# Nanobody mutations against a bacterial 4-carboxymuconolactone decarboxylase

Target sequence: MPIEGFEAGLKVRREVLGDEYVDRAFEGVTDFDREFQEFVTATAWGQVWTRDGLSRRDRSLLNLGMLAALGKSTELATHIRAGLGNGVTPDEISEVFRQVFIYCGAPAARAARRIAKQVLRDQGVDA

Starting nanobody: DVQLVESGGGLVQPGGSLRLSCAASESISSINALAWYRQGPGEQRELVAVIGDDGRTWYADSVKGRFTISRDNAKNMVYLLMSNLRPEDTAVYYCNRFAFNPWGQGTQVTVSS

Predicted starting complex, target first:
Amino acid sequence: MPIEGFEAGLKVRREVLGDEYVDRAFEGVTDFDREFQEFVTATAWGQVWTRDGLSRRDRSLLNLGMLAALGKSTELATHIRAGLGNGVTPDEISEVFRQVFIYCGAPAARAARRIAKQVLRDQGVDA
Amino acid sequence: DVQLVESGGGLVQPGGSLRLSCAASESISSINALAWYRQGPGEQRELVAVIGDDGRTWYADSVKGRFTISRDNAKNMVYLLMSNLRPEDTAVYYCNRFAFNPWGQGTQVTVSS
Repeated sequence: MPIEGFEAGLKVRREVLGDEYVDRAFEGVTDFDREFQEFVTATAWGQVWTRDGLSRRDRSLLNLGMLAALGKSTELATHIRAGLGNGVTPDEISEVFRQVFIYCGAPAARAARRIAKQVLRDQGVDA
Repeated sequence: DVQLVESGGGLVQPGGSLRLSCAASESISSINALAWYRQGPGEQRELVAVIGDDGRTWYADSVKGRFTISRDNAKNMVYLLMSNLRPEDTAVYYCNRFAFNPWGQGTQVTVSS
């Protein structure tokens, strides 16, 4: 039985992260993490990303800064790609990391730039 | 589910202009970012230009100032106006949702003297 907000959350998750990514994420689900994945989809995607107080583009920019500062490399790579699909440009990604440098320090910004460089190259950007 | 079909390619002389078109099978008004890519012979696919649903654009340095991307949501069309074309612009050009999903057949642009 899906929890409240799951179907709305799944729709937004697919729109932000892409159908292929979400399909792969659910293919890997087992009894160990099914309830967690359903809860994340229903809450993060169904109850936060669905809100109109910030655009999906602005939420992506905010996520990039937070994930870079926290050093969450896998999630940062995912959300750089998602941000591009939400209309965040390569130049704006560089601006986010300038902000991270000033407020969170050079090591965090450098690590984030390295991750972004690879994601951008995968998308055909000369980075 | 949205299919994007490229057209408008052809043979053009250096310094010439060409407008590529991308027709969508469904409404593009909800698509946040649309892009043109290109792939030259033996080369990796390169992102050329992006346009967001709010009209913001981005261009690769190699084409900045010469190419203009636009979208017409009412007609479900994306365009790439290419000016001052050079031989190095020779490639198959592809239209796609930015950062997503598989490619159409593309449209060939050949710039030769």

The site combines helical and loop residues of the target, chiefly Leu17 and Gly18, Arg57, Arg81 to Glu92, and Gly124 and Val125. Numbering is sequential along each chain and follows no antibody scheme. All structures and binding outcomes are computed, and none has been checked by experiment. Each variant is built on, and compared with, the best design so far, called the baseline.

## N32S and A99G

The binder's Asn32 (CDR1) hydrogen-bonds to and packs against target Asn86, while Ala99 (CDR3) makes a backbone hydrogen bond to target Arg81. The predicted affinity conferred by N32S and A99G exceeds that of the baseline, and both carry forward.

Ser32 keeps only the packing, and Gly99 keeps its bond. New hydrogen bonds join binder Ala33 to target Gly85, backbone to backbone, and binder Tyr37 to target Gln123. Smaller side chains may let the loops settle closer.

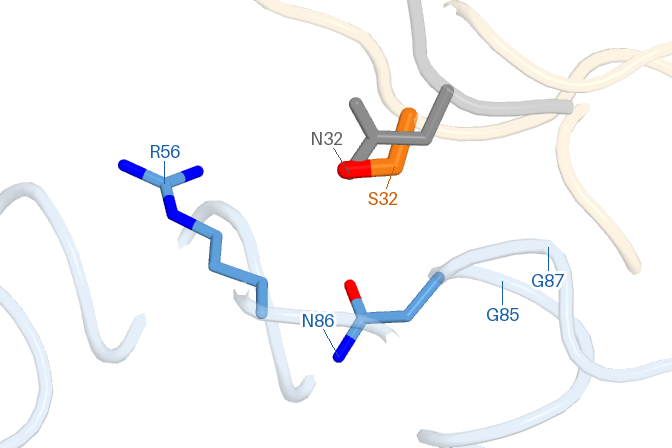
N32S near target Gly85, Asn86 and Gly87, with the old side chain gray, the new one orange and target residues blue. Only one of the repeated predictions is pictured each time, with dashes for its possible hydrogen bonds; the discussion ignores those that don't recur across predictions.

## W58Y and F100S

Binder Trp58 (CDR2) rests on target Thr89 and Pro90, and Phe100 (CDR3) on target Leu17, Gly18 and Arg81. What this pair does is sharply reduce predicted binding.

No reliable pose emerges. Both mutations remove nonpolar surface, so either could be responsible.

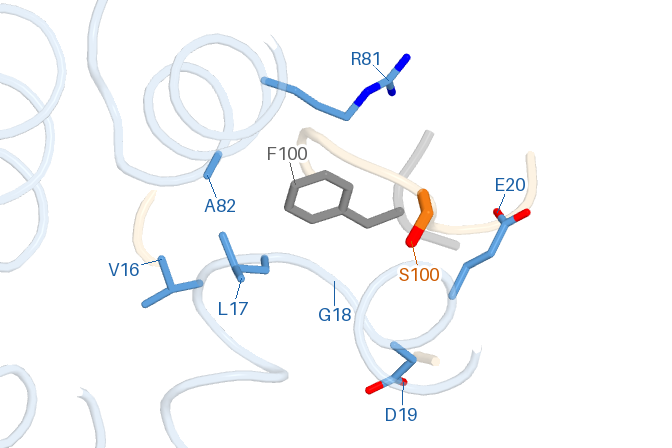
F100S beside target Leu17, Gly18 and Arg81.

## A33V and F100P

Binder Ala33 (CDR1) packs and bonds against target Gly85, and Phe100 covers the target's Leu17 patch. This variant is flagged in the prediction as probably far looser than the baseline.

Its placement is uncertain. Branched valine may crowd the target backbone, and proline may distort CDR3.

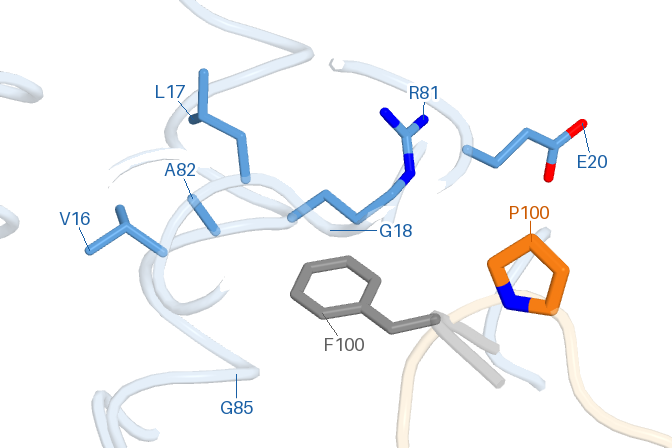
F100P near target Leu17, Gly18 and Arg81.

## S30N and R56Q

Binder Ser30 (CDR1) has no stable contact. Binder Arg56 (CDR2) forms a salt bridge with target Glu92 and lies against the like-charged target Arg57. These mutations probably leave the modelled binder holding the target much less tightly.

The complex cannot be placed with confidence. Glutamine cannot form the salt bridge, but that loss is not established as the cause.

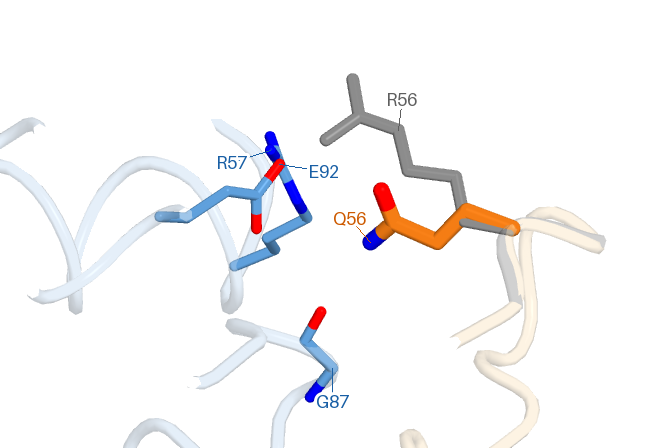
R56Q, overlaid on the baseline pose, with target Arg57 and Glu92.

## W58N and R97Q

Binder Trp58 lies on target Thr89 and Pro90, and Arg97 (CDR3) hydrogen-bonds to the backbone of target Glu15. The predicted consequence of replacing both is greatly weakened binding.

No dependable pose results. Asparagine has little of tryptophan's broad packing surface, which is a plausible cause.

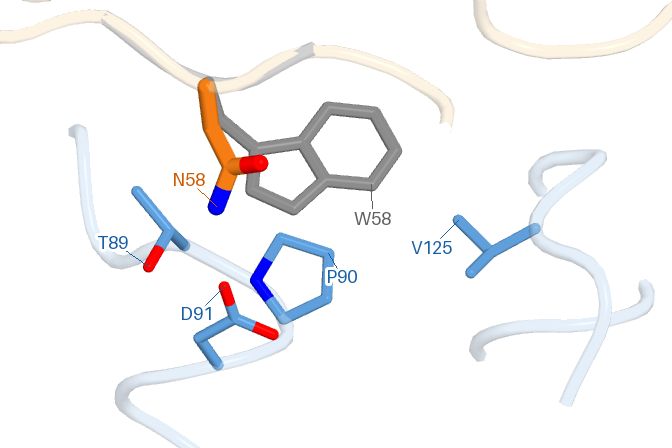
W58N, overlaid on the baseline pose, with target Thr89 and Pro90.

## S32Y and R56Y

Binder Ser32 touches target Asn86, and binder Arg56 pairs with target Glu92. The computed affinity with tyrosine at both positions trails the baseline's by a wide margin.

The binding geometry is unresolved. A ring at position 32 may be too bulky for the target's Asn86 loop.

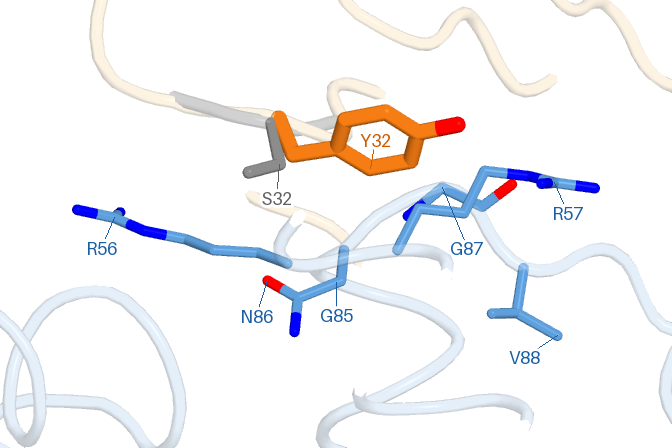
S32Y, overlaid on the baseline pose, with target Gly85, Asn86 and Gly87.

## F98G

Binder Phe98 (CDR3) packs against target Leu84, Gly85 and Gln123, and its backbone bonds to target Arg81 and Gln123. What F98G does, basically, is boost predicted binding, and it joins the baseline.

Gly98 keeps only the Arg81 bond. Binder Trp58 gains packing on target Asp91, while binder Ala33 loses its hold on Gly85 and Tyr37 its bond to Gln123. The contacts do not explain the gain, though glycine may relieve strain in the loop.

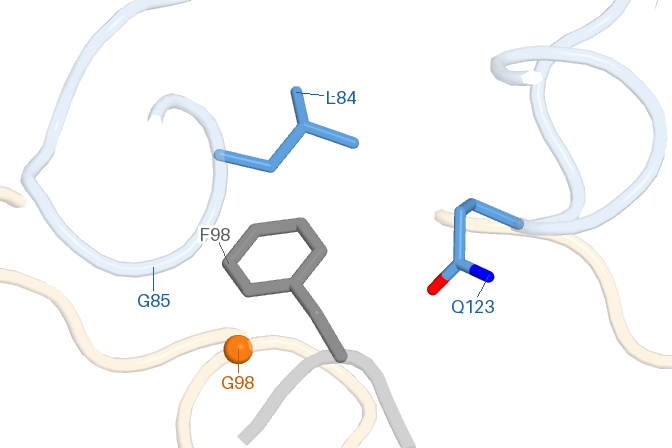
F98G beside target Leu84, Gly85 and Gln123.

## A33S and G99W

Binder Ala33 now only grazes target Leu84 to Gly87, and Gly99 bonds through its backbone to target Arg81. The prediction flags this pair as probably much looser than the baseline.

Ser33 bonds to the target's Leu84 backbone and packs on Gly85, Trp99 packs on target Arg81 and Gln123, and binder Asp1 bonds to target Asp19. However, binder positions 98, 99 and 100 lose their earlier contacts with Arg81, suggesting that the added bulk displaces CDR3.

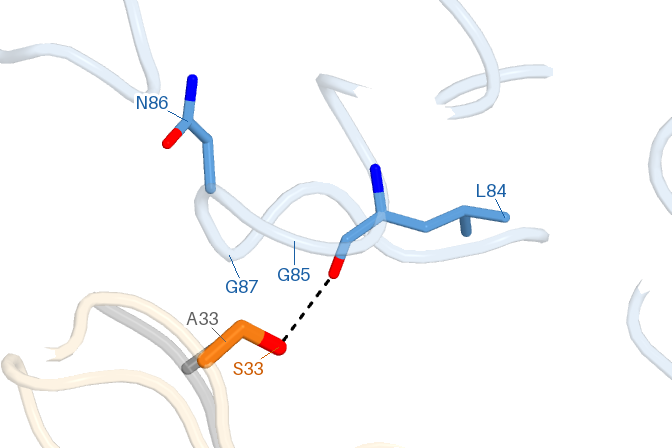
A33S next to target Leu84 through Gly87.

## A33I and D54N

Binder Ala33 skims the target's Gly85 region, and Asp54 (CDR2) is in marginal contact with target Arg57. These mutations are expected to leave the binder attached far less tightly.

No credible pose is found. Isoleucine may not fit, and asparagine gives up any attraction to Arg57.

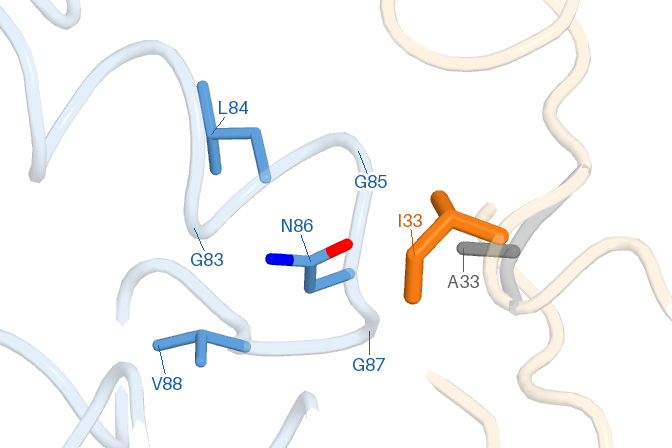
A33I, overlaid on the baseline pose, with target Leu84 through Gly87.

## S32Y and G52L

Binder Ser32 sits against target Asn86, while Gly52 (CDR2) makes no lasting contact. The modelled consequence of enlarging both is severely weakened binding.

The pose is uncertain. A second poor result with Tyr32 points toward crowding there, although Leu52 could also disturb the binder's own packing.

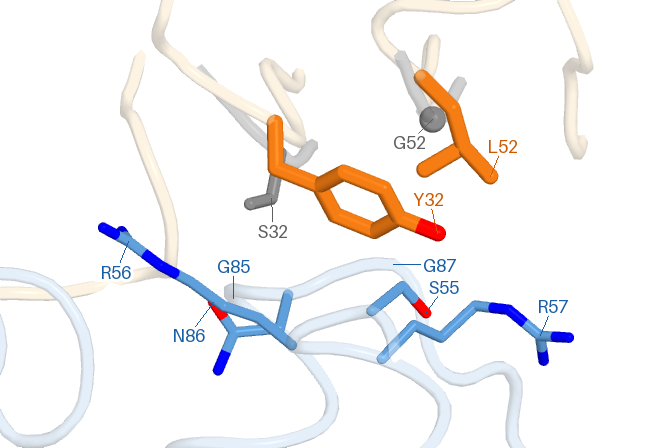
S32Y and G52L near target Arg57, Asn86 and Gly87.

## A33G and N101L

Binder Ala33 brushes target Leu84 to Gly87, and Asn101 (CDR3) hydrogen-bonds to target Glu20. The predicted affinity of this variant exceeds the baseline's, so both mutations are kept.

Gly33 still makes only glancing contact, and Leu101 packs on Glu20. Binder Arg97 gains packing and a hydrogen bond to the backbone of target Gly85, while Phe100 shifts from target Arg81 to Ala82. CDR3 may be seating better, through either mutation.

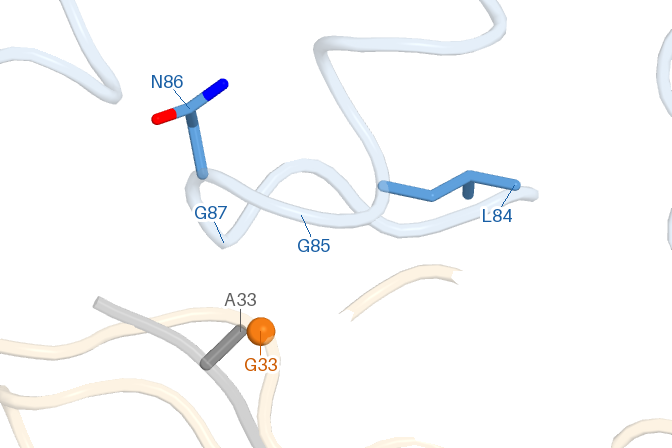
A33G alongside target Leu84 through Gly87.

## R97Q and F100L

Binder Arg97 bonds to the backbones of target Glu15 and Gly85, and Phe100 packs on target Leu17, Gly18, Ala82 and Gly85. What these mutations do is raise predicted binding, and both enter the baseline.

Gln97 keeps the Gly85 bond and packing but drops Glu15, and Leu100 covers the same patch as phenylalanine. Binder Gly33 gains a backbone bond to Gly85, and framework Leu47 packs on target Leu84. A compact hydrophobe may allow a closer approach. The result also suggests that W58N was the main liability when paired with R97Q.

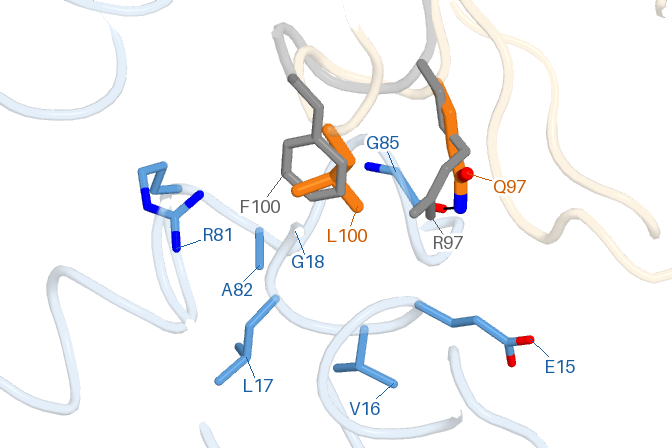
R97Q and F100L with target Glu15, Leu17, Gly18, Ala82 and Gly85.

## S32G and G33R

Binder Ser32 contacts target Asn86, and Gly33 bonds backbone to backbone with target Gly85. This variant is flagged as probably far looser than the baseline in the model.

It has no trustworthy pose. Arginine likely cannot fit where the backbones meet, and Gly32 may loosen CDR1.

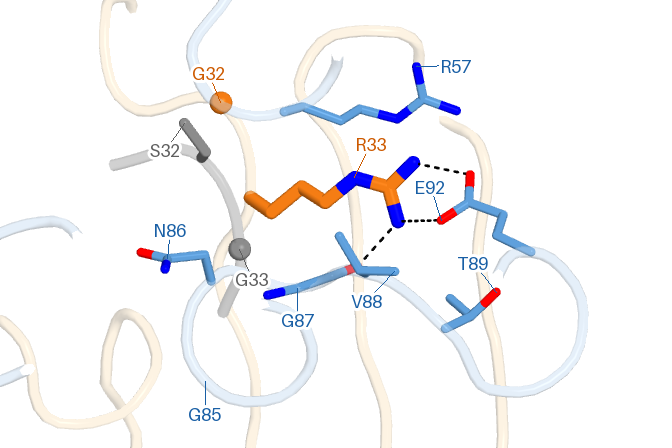
S32G and G33R near target Gly85, Asn86 and Gly87.

## S32A and R56G

Binder Ser32 packs on target Asn86, and binder Arg56 meets target Arg57 and Glu92. These mutations probably leave the modelled binder holding about as tightly, and the baseline stays.

Ala32 keeps the packing, while Gly56 makes no regular contact. Binder Trp58 loses a hydrogen bond to target Asp91 and packing on Val125. The salt bridge appears dispensable here, perhaps because repulsion from Arg57 disappears with it. Its loss alone is therefore an unlikely explanation for the R56Q and R56Y variants.

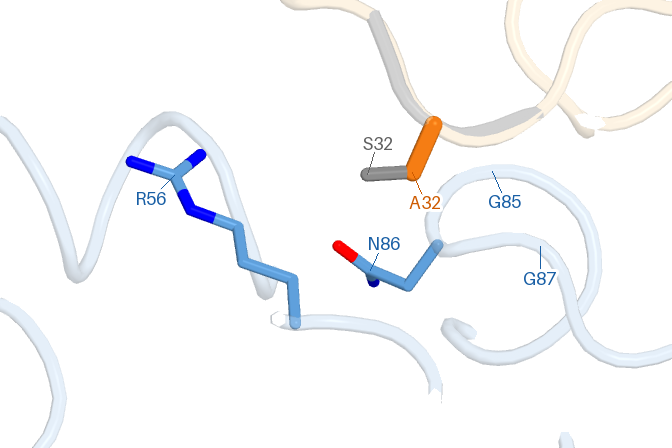
S32A beside target Gly85, Asn86 and Gly87.

## S32D and D54Y

Binder Ser32 lies against target Asn86, and Asp54 just reaches target Arg57. The expected consequence of this pair is much weaker binding.

Asp32 packs on target Asn86 and Gly87, and Tyr54 finds no consistent partner. Binder Leu47 loses target Leu84, and Trp58 loses its Asp91 bond. Partly burying a carboxylate may be costly, as may removing the negative charge near Arg57.

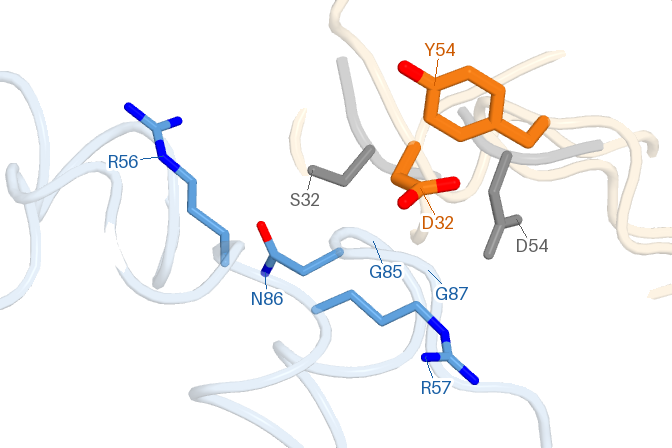
S32D and D54Y near target Arg57, Asn86 and Gly87.

## G33A and L100Y

Binder Gly33 bonds to target Gly85, and Leu100 spans target Leu17, Gly18, Ala82 and Gly85. The predicted affinity conferred by these mutations falls far below the baseline's.

Ala33 loses the bond. Tyr100 packs on target Val16 to Gly18 and bonds to the Val16 and Leu17 backbones, but leaves Ala82 and Gly85. Binder Leu47 and Trp58 lose their Leu84 packing and Asp91 bond, respectively. Alanine and phenylalanine served in earlier baselines, so tyrosine's hydroxyl may be drawing the ring out of place.

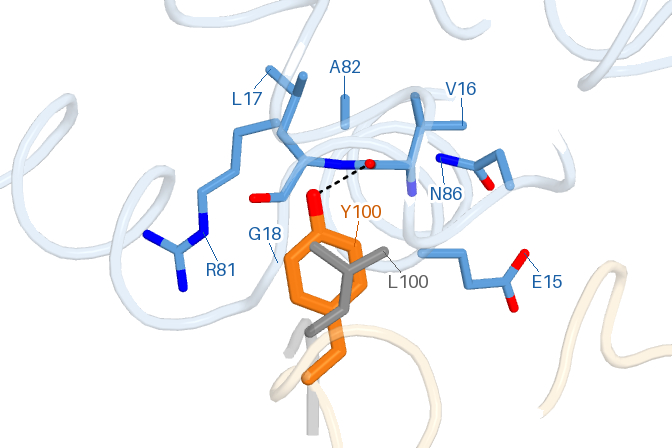
L100Y among target Val16, Leu17, Gly18 and Ala82.

## G33D and L100V

Binder Gly33 meets the target's Gly85 backbone, and Leu100 fills the patch between target Leu17 and Ala82. What this pair does is cut predicted binding steeply.

No convincing pose remains. Aspartate would press a charge toward backbone carbonyls, and valine may be too short for the patch.

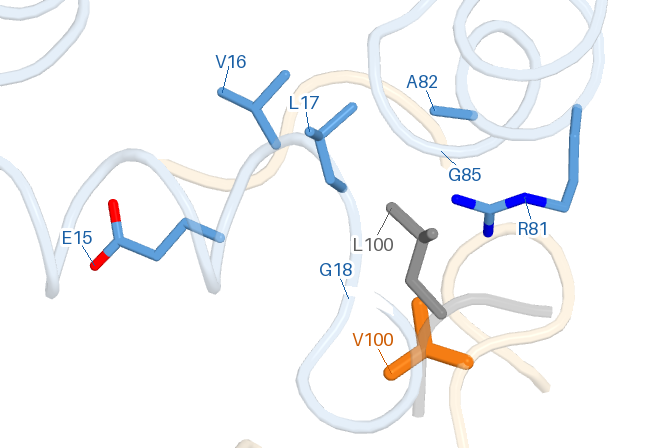
L100V, overlaid on the baseline pose, with target Leu17, Gly18, Ala82 and Gly85.

## G33R and L100R

Binder Gly33 and Leu100 both touch target Gly85, with Leu100 also covering Leu17, Gly18 and Ala82. The prediction flags the double arginine variant as probably far looser than the baseline.

Its orientation is undetermined. Long, charged side chains seem ill suited to both a close backbone contact and a nonpolar patch.

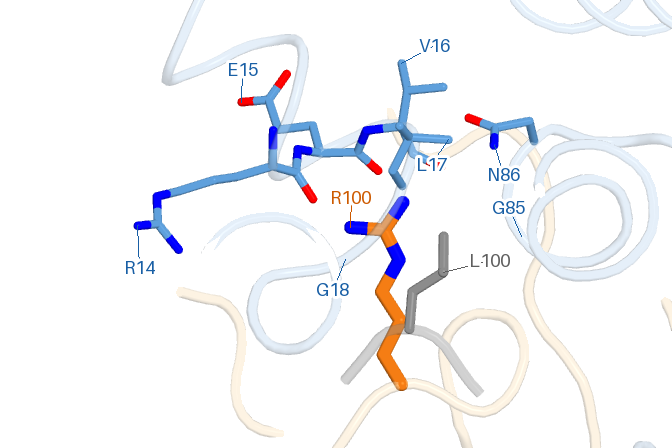
L100R, overlaid on the baseline pose, with target Leu17, Gly18 and Gly85.

## The best design and what the target favors

The best design carries N32S, A33G, R97Q, F98G, A99G, F100L and N101L. Its modelled interface is confident, and it is predicted to bind far better than the starting nanobody.

Final sequence: DVQLVESGGGLVQPGGSLRLSCAASESISSISGLAWYRQGPGEQRELVAVIGDDGRTWYADSVKGRFTISRDNAKNMVYLLMSNLRPEDTAVYYCNQGGLLPWGQGTQVTVSS

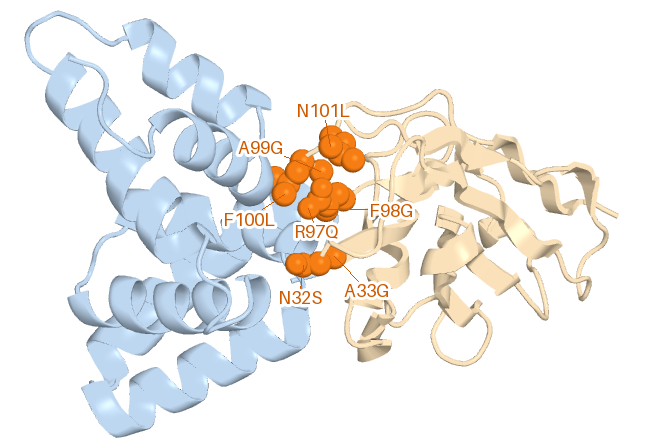
The final complex, with the target pale blue, the binder pale orange and the mutated side chains as orange spheres.

The predictions favor a close fit around target Gly85, with binder Gly33 and Gln97 hydrogen-bonding to its backbone. They favor serine or alanine at binder position 32, glycines at 98 and 99, and a hydrophobe at 100, leucine in the best design, against target Leu17, Gly18 and Ala82.

Binder Trp58 supplies a broad ring over target Thr89 to Asp91 and Val125. Framework Leu47, never varied, packs on target Leu84 and Val125 and bonds to the Gly124 backbone. Binder Arg56 pairs with target Glu92 but appears optional.

The predictions disfavor bulk or charge at binder positions 32 and 33, tryptophan at 99, replacing Trp58, and polar residues, proline or valine at 100. These cautions all come from paired mutations, so the blame on any single residue remains an inference.